Interviewer: The target is single-stranded DNA-binding protein from Actinomycetes.

Target sequence: MAGEPVITVVGNLTDDPDIRTTPSGDTVAHFTVASTPRTFDRRSNEWRDSSETLFLRCSAWRQEAEHVAESLTRGTRVIVQGRLRQRTYETRQGEKRTVVECEADEVGPSLRFAGAKVTKESRTSALAGDRFGAAPPAGGAPDRDDGERHAPRESELPF

Starting minibinder: SAVEEILRVLRERGVSLSIARNLLRQARELKAAYRGSLEAIRAYYRRLLKREPGSRYIKYALYFLERASVDEIIRALERYIEENR

Designer: The structures and binding effects here, however plausible, are computed rather than measured.

Interviewer: Estimate whether the binder swaps I19V/Y60V improve, impair or maintain binding.

Designer: They likely impair it. Binder I19, in helix 2, rests against target I19, A69 and E70. Binder Y60, in helix 4, lies along target L157, P158 and F159 and hydrogen-bonds to the P158 backbone. The variant has no reliable predicted placement. Valine may be too short for either patch, but the two effects can't be separated.

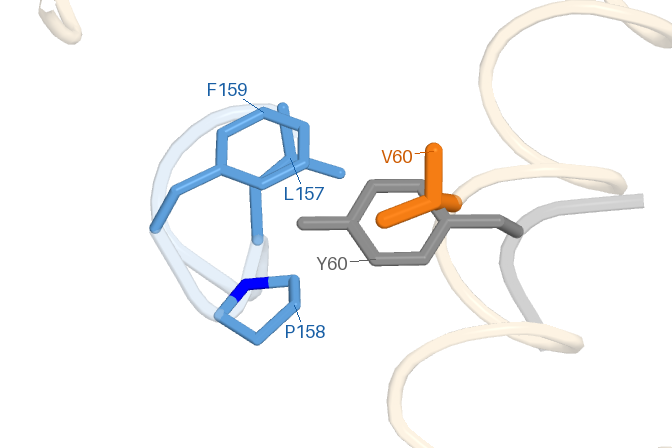
Y60V beside target L157, P158 and F159, with the old side chain gray, the new one orange and target residues blue. Throughout, dashed lines are the polar contacts of just the one model drawn; a bond that most other predictions lack is treated as absent in the text.

Interviewer: How does N22L/R25E/R56T look for binding?

Designer: Poor; predicted binding deteriorates. In helix 2, binder N22 hydrogen-bonds to target T21, and binder R25 forms a salt bridge with target D18. Binder R56, in helix 4, pairs with target E70 and E121. No convincing complex emerges, plausibly because the swaps remove a polar amide and two positive charges facing acids.

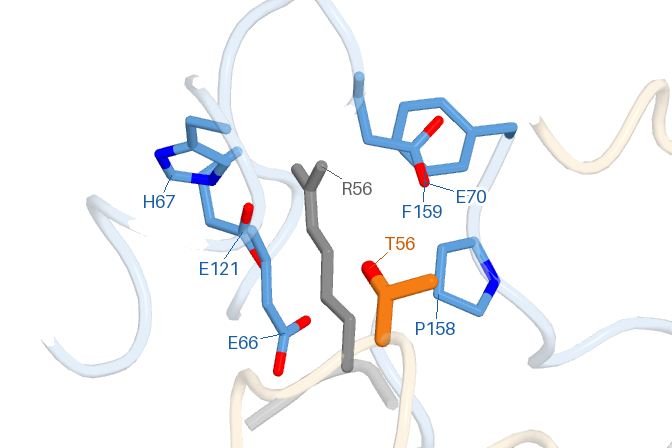
R56T near target E66, E70 and E121.

Interviewer: Does R46L/R56Y/K59Y lose or gain affinity relative to the starting design?

Designer: It is predicted to lose affinity. Binder R46, in helix 3, only grazes target G147 and E148, while binder K59, in helix 4, leans on target P158. The new contacts are uncertain. Tyrosine can't replace the salt bridges of binder R56, though any of the swaps could contribute.

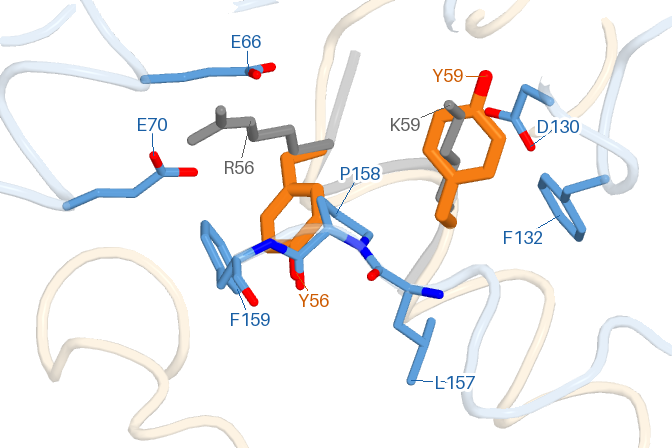
R56Y/K59Y laid onto the earlier pose, near target E70, P158 and F159.

Interviewer: Imagine a version that differs from the start only by R13M/R56N. How would its affinity compare?

Designer: Lower predicted affinity, with no dependable binding position. Binder R13, in helix 1, hydrogen-bonds to the backbone of target E154 and L157. Methionine's side chain can't donate such bonds, and asparagine at binder position 56 is uncharged, so either loss could matter.

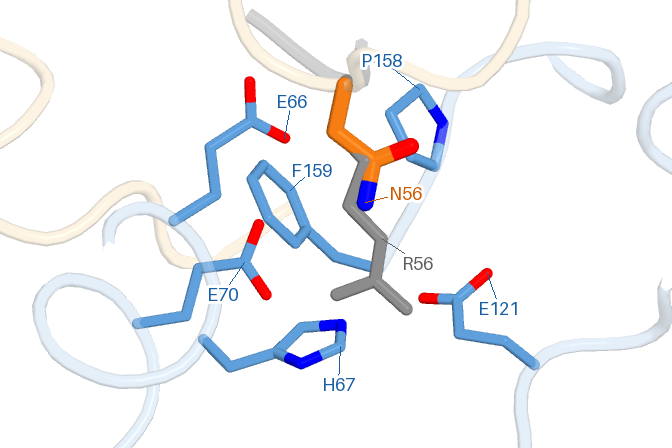
R56N laid onto the earlier pose, near target E66, E70 and E121.

Interviewer: Weaker or stronger: the binder with L48A/E52M?

Designer: Stronger, by prediction, making this the best design so far. Binder loop residue E52 sits near a like charge, target D26, whereas methionine nestles against target D26, T27 and R62. In helix 3, binder L48 only brushes target G25, while alanine settles against it. The binder shifts, and its Q26 gains a hydrogen bond to the target T21 backbone. Less repulsion and a closer fit may both help.

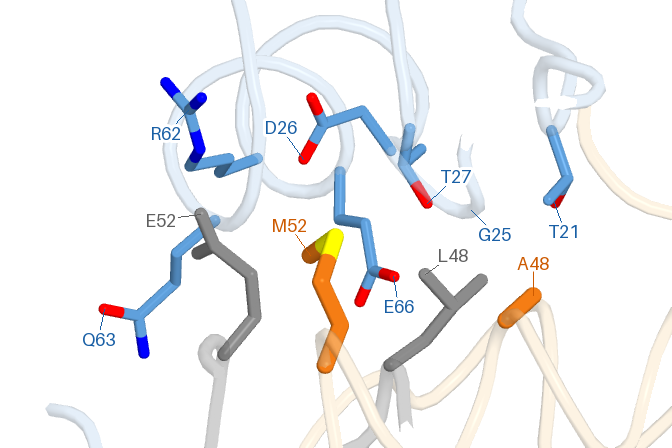
L48A/E52M beside target G25, D26, T27 and R62.

Interviewer: From that design, would you expect A48L/M52A to improve, impair or maintain binding?

Designer: It likely impairs binding severely, and the binder can't be placed reliably. Leucine returns where alanine meets target G25, and binder position 52 loses the long side chain reaching target D26, T27 and R62. I infer that removing the original negative charge isn't enough without good packing.

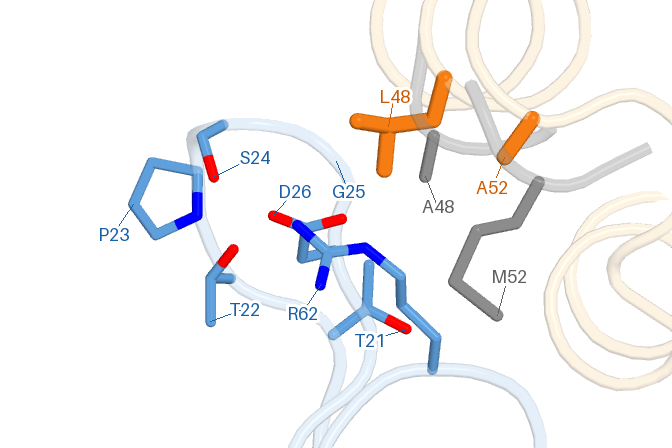
A48L/M52A laid onto the earlier pose, near target G25, D26 and R62.

Interviewer: How does R56A/R67Y look?

Designer: Very poor; modelled binding falls far below the best design so far, leaving no credible complex. Binder R67, in helix 4, now only skims target P152 and R153, while binder R56 still bridges to target E70 and E121. That makes the alanine the likelier cause, although it isn't isolated.

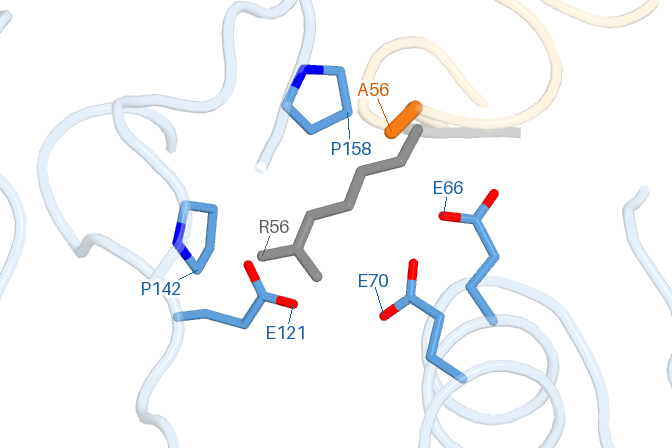
R56A laid onto the earlier pose, near target E66, E70 and E121.

Interviewer: Does Y44F lose or gain affinity against the best design so far?

Designer: It gains predicted affinity and is carried forward. Binder Y44, in helix 3, lies against target T21, T22 and P23 and hydrogen-bonds to the backbone of both threonines. Phenylalanine keeps the packing without those bonds. Perhaps the hydroxyl doesn't repay the cost of leaving water, but the contacts alone don't explain the gain.

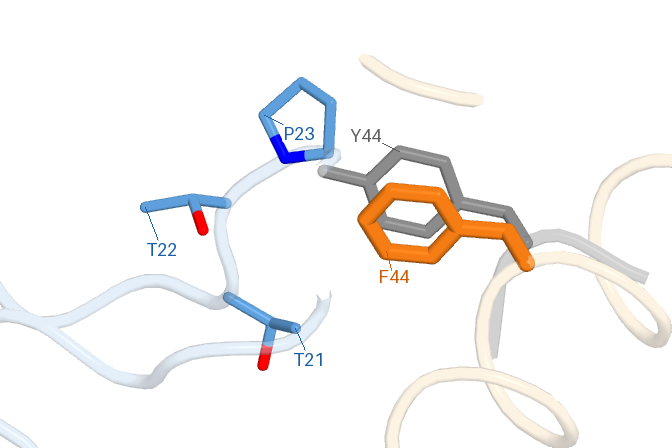
Y44F beside target T21, T22 and P23.

Interviewer: Imagine adding only S55D. How would affinity compare?

Designer: Much lower, as computed. Binder loop residue S55 hydrogen-bonds to target E66. Aspartate would replace a donor with a negative charge beside that acid, which probably explains why no trustworthy bound arrangement appears.

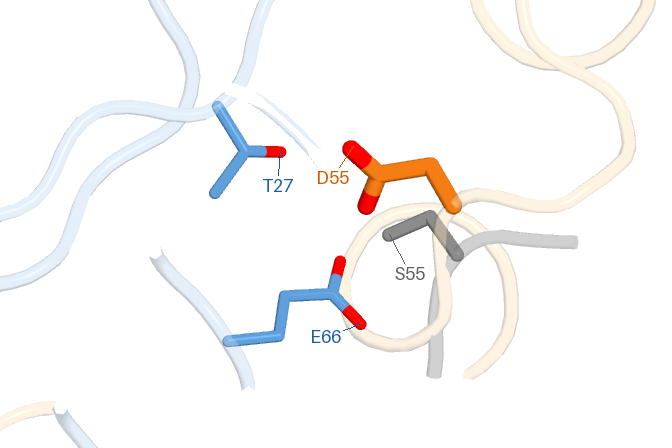
S55D laid onto the earlier pose, near target T27 and E66.

Interviewer: Weaker or stronger with R56E?

Designer: Weaker, in the prediction. Binder position 56 keeps its backbone hydrogen bond to target E66 and its contact with target P158. But the salt bridges vanish, and glutamate faces like charges at target E66, E70 and E121. This lone swap suggests that positive charge matters here, consistent with the earlier threonine, tyrosine, asparagine and alanine designs.

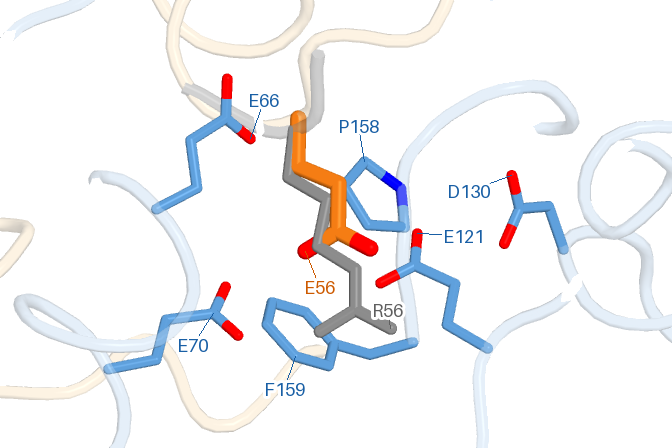
R56E among target E66, E70, E121 and P158.

Interviewer: Estimate whether Q26D improves, impairs or maintains binding.

Designer: It likely improves binding, and it stays. Binder Q26, in helix 2, contacts target R20 and T21 and bonds to the T21 backbone; aspartate only just reaches target R20. Elsewhere, binder R25 gains contact with target R20 and a bond to the target I19 backbone, while binder F44 and Y57 lose some packing. A negative charge near target R20 may help, though the direct contacts don't establish that.

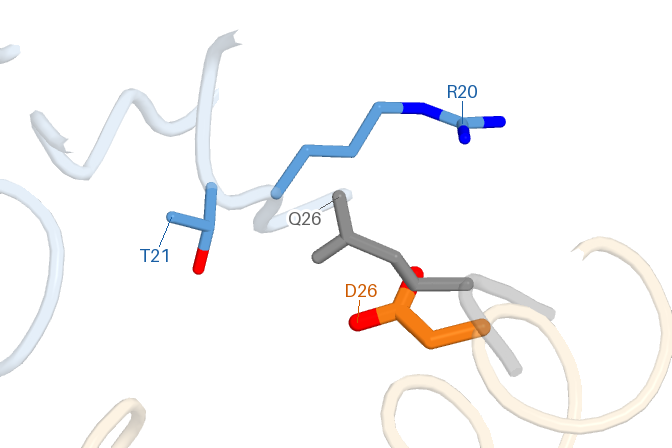
Q26D beside target R20 and T21.

Interviewer: How does E12R/L38K look for binding?

Designer: Very poor; predicted binding drops sharply, with no settled placement. Binder E12, in helix 1, sits near target E154, so arginine ought to suit it. Binder L38, in helix 3, has no steady target contact. The contacts don't explain this, although lysine might disturb the binder's own fold.

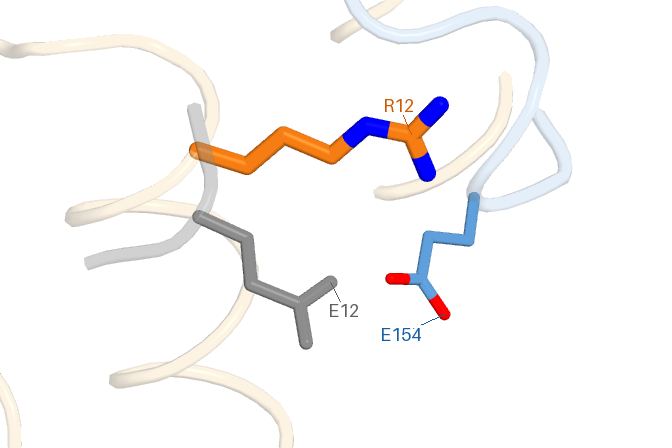
E12R laid onto the earlier pose, near target E154.

Interviewer: Does E12R/N22G/I73T lose or gain affinity against the best design so far?

Designer: It gains predicted affinity, and all three swaps are kept. Binder R12 rests against target E154, replacing a like-charge pairing. Binder G22 gives up asparagine's bonds to the backbone of target P17 and I19, and position 73, in binder helix 5, makes no lasting target contact either way. The binder shifts, and its R13 trades backbone bonds with target E154 and L157 for one with F159. No single swap earns the credit, but L38K now looks the likelier problem in the previous design.

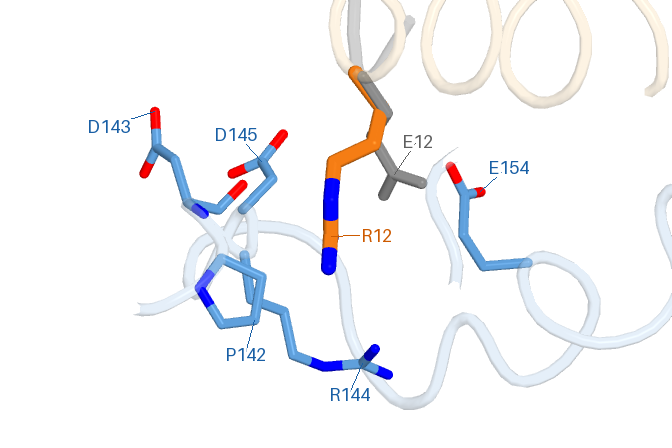
E12R near target E154 and P142 to D145, with the old binder laid onto the new pose.

Interviewer: Imagine that design with E5D/R13E/Y63R. How would its affinity compare?

Designer: Comparable predicted affinity, so the swaps aren't adopted. Binder position 5, in helix 1, has no steady contact before or after. Binder E13 loses arginine's hold on target L157 and F159. In helix 4, binder Y63 lies along target L157 to F159, whereas arginine merely grazes target L127. The binder repositions, but the contacts don't show why these losses are tolerated.

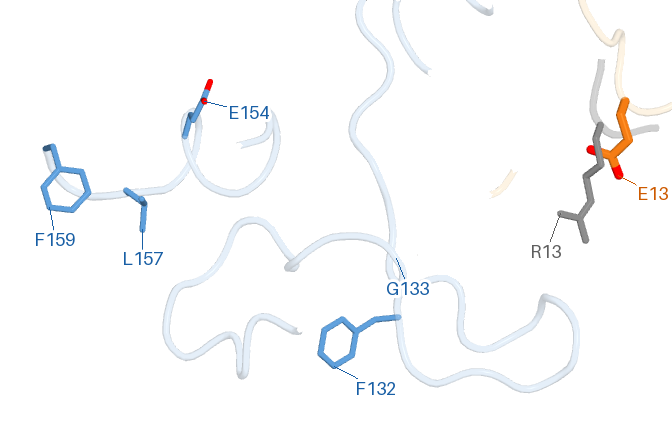
R13E with target E154, L157 and F159.

Interviewer: Weaker or stronger with R12S/L17W/R25D?

Designer: Far weaker by prediction, with no clear docking position. Serine shortens the side chain touching target E154, and tryptophan adds bulk in helix 2, where binder L17 scarcely meets target D16. R25D turns the salt-bridge partner of target D18 into another acid. Repulsion there is plausible, but all three may contribute.

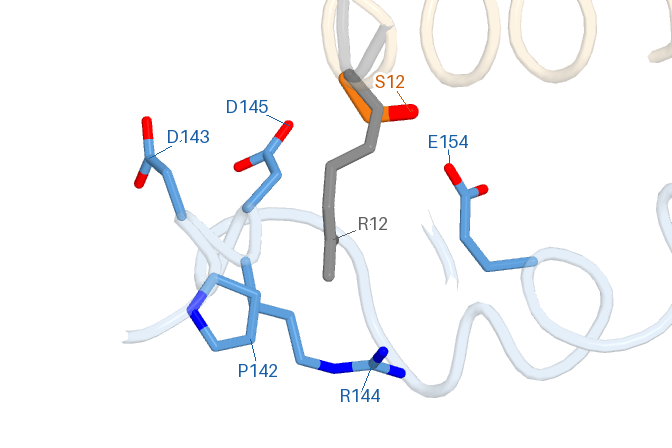
R12S laid onto the earlier pose, near target E154 and P142 to D145.

Interviewer: Which design is best overall?

Designer: The one carrying E12R/N22G/Q26D/Y44F/L48A/E52M/I73T. It is predicted to bind far better than the start, with a confidently modelled interface.

Final sequence: SAVEEILRVLRRRGVSLSIARGLLRDARELKAAYRGSLEAIRAFYRRALKRMPGSRYIKYALYFLERASVDETIRALERYIEENR

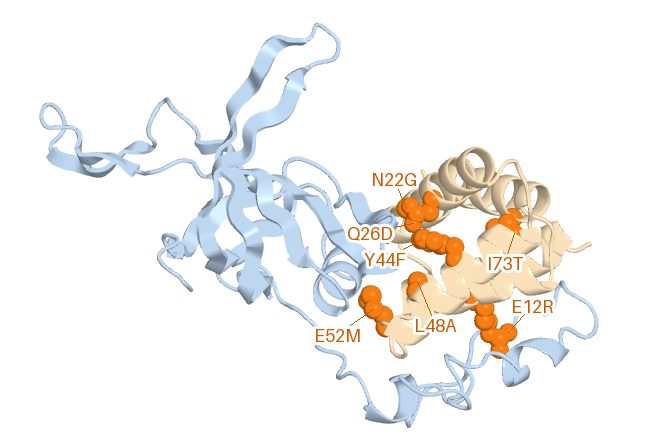
The final complex, with the target pale blue, the binder pale orange and side chains that differ from the start as orange spheres.

Interviewer: What does this target want from a binder?

Designer: The predictions favor positive charges and hydrogen-bond donors facing its acids. The clearest cases are binder R56 against target E70 and E121, and binder S55 against target E66. Binder R25 near target D18 and binder R12 near target E154 fit that pattern, though neither is changed alone. Aspartate is favored at binder position 26, which in the final complex lies against target R20 and hydrogen-bonds to target T21.

Along target T21 to T27, they favor close nonpolar packing: phenylalanine at binder position 44, and a small alanine at 48 paired with a long methionine at 52. Binder I19 and Y60 fare better than a pair of valines, while the contacts of binder R13 and Y63 with the target's tail appear more negotiable.

They argue against acids at binder positions 55 and 56, and probably 25 and 52, against giving up R56, and, tentatively, against lysine at binder position 38, even though that position makes no steady contact with the target.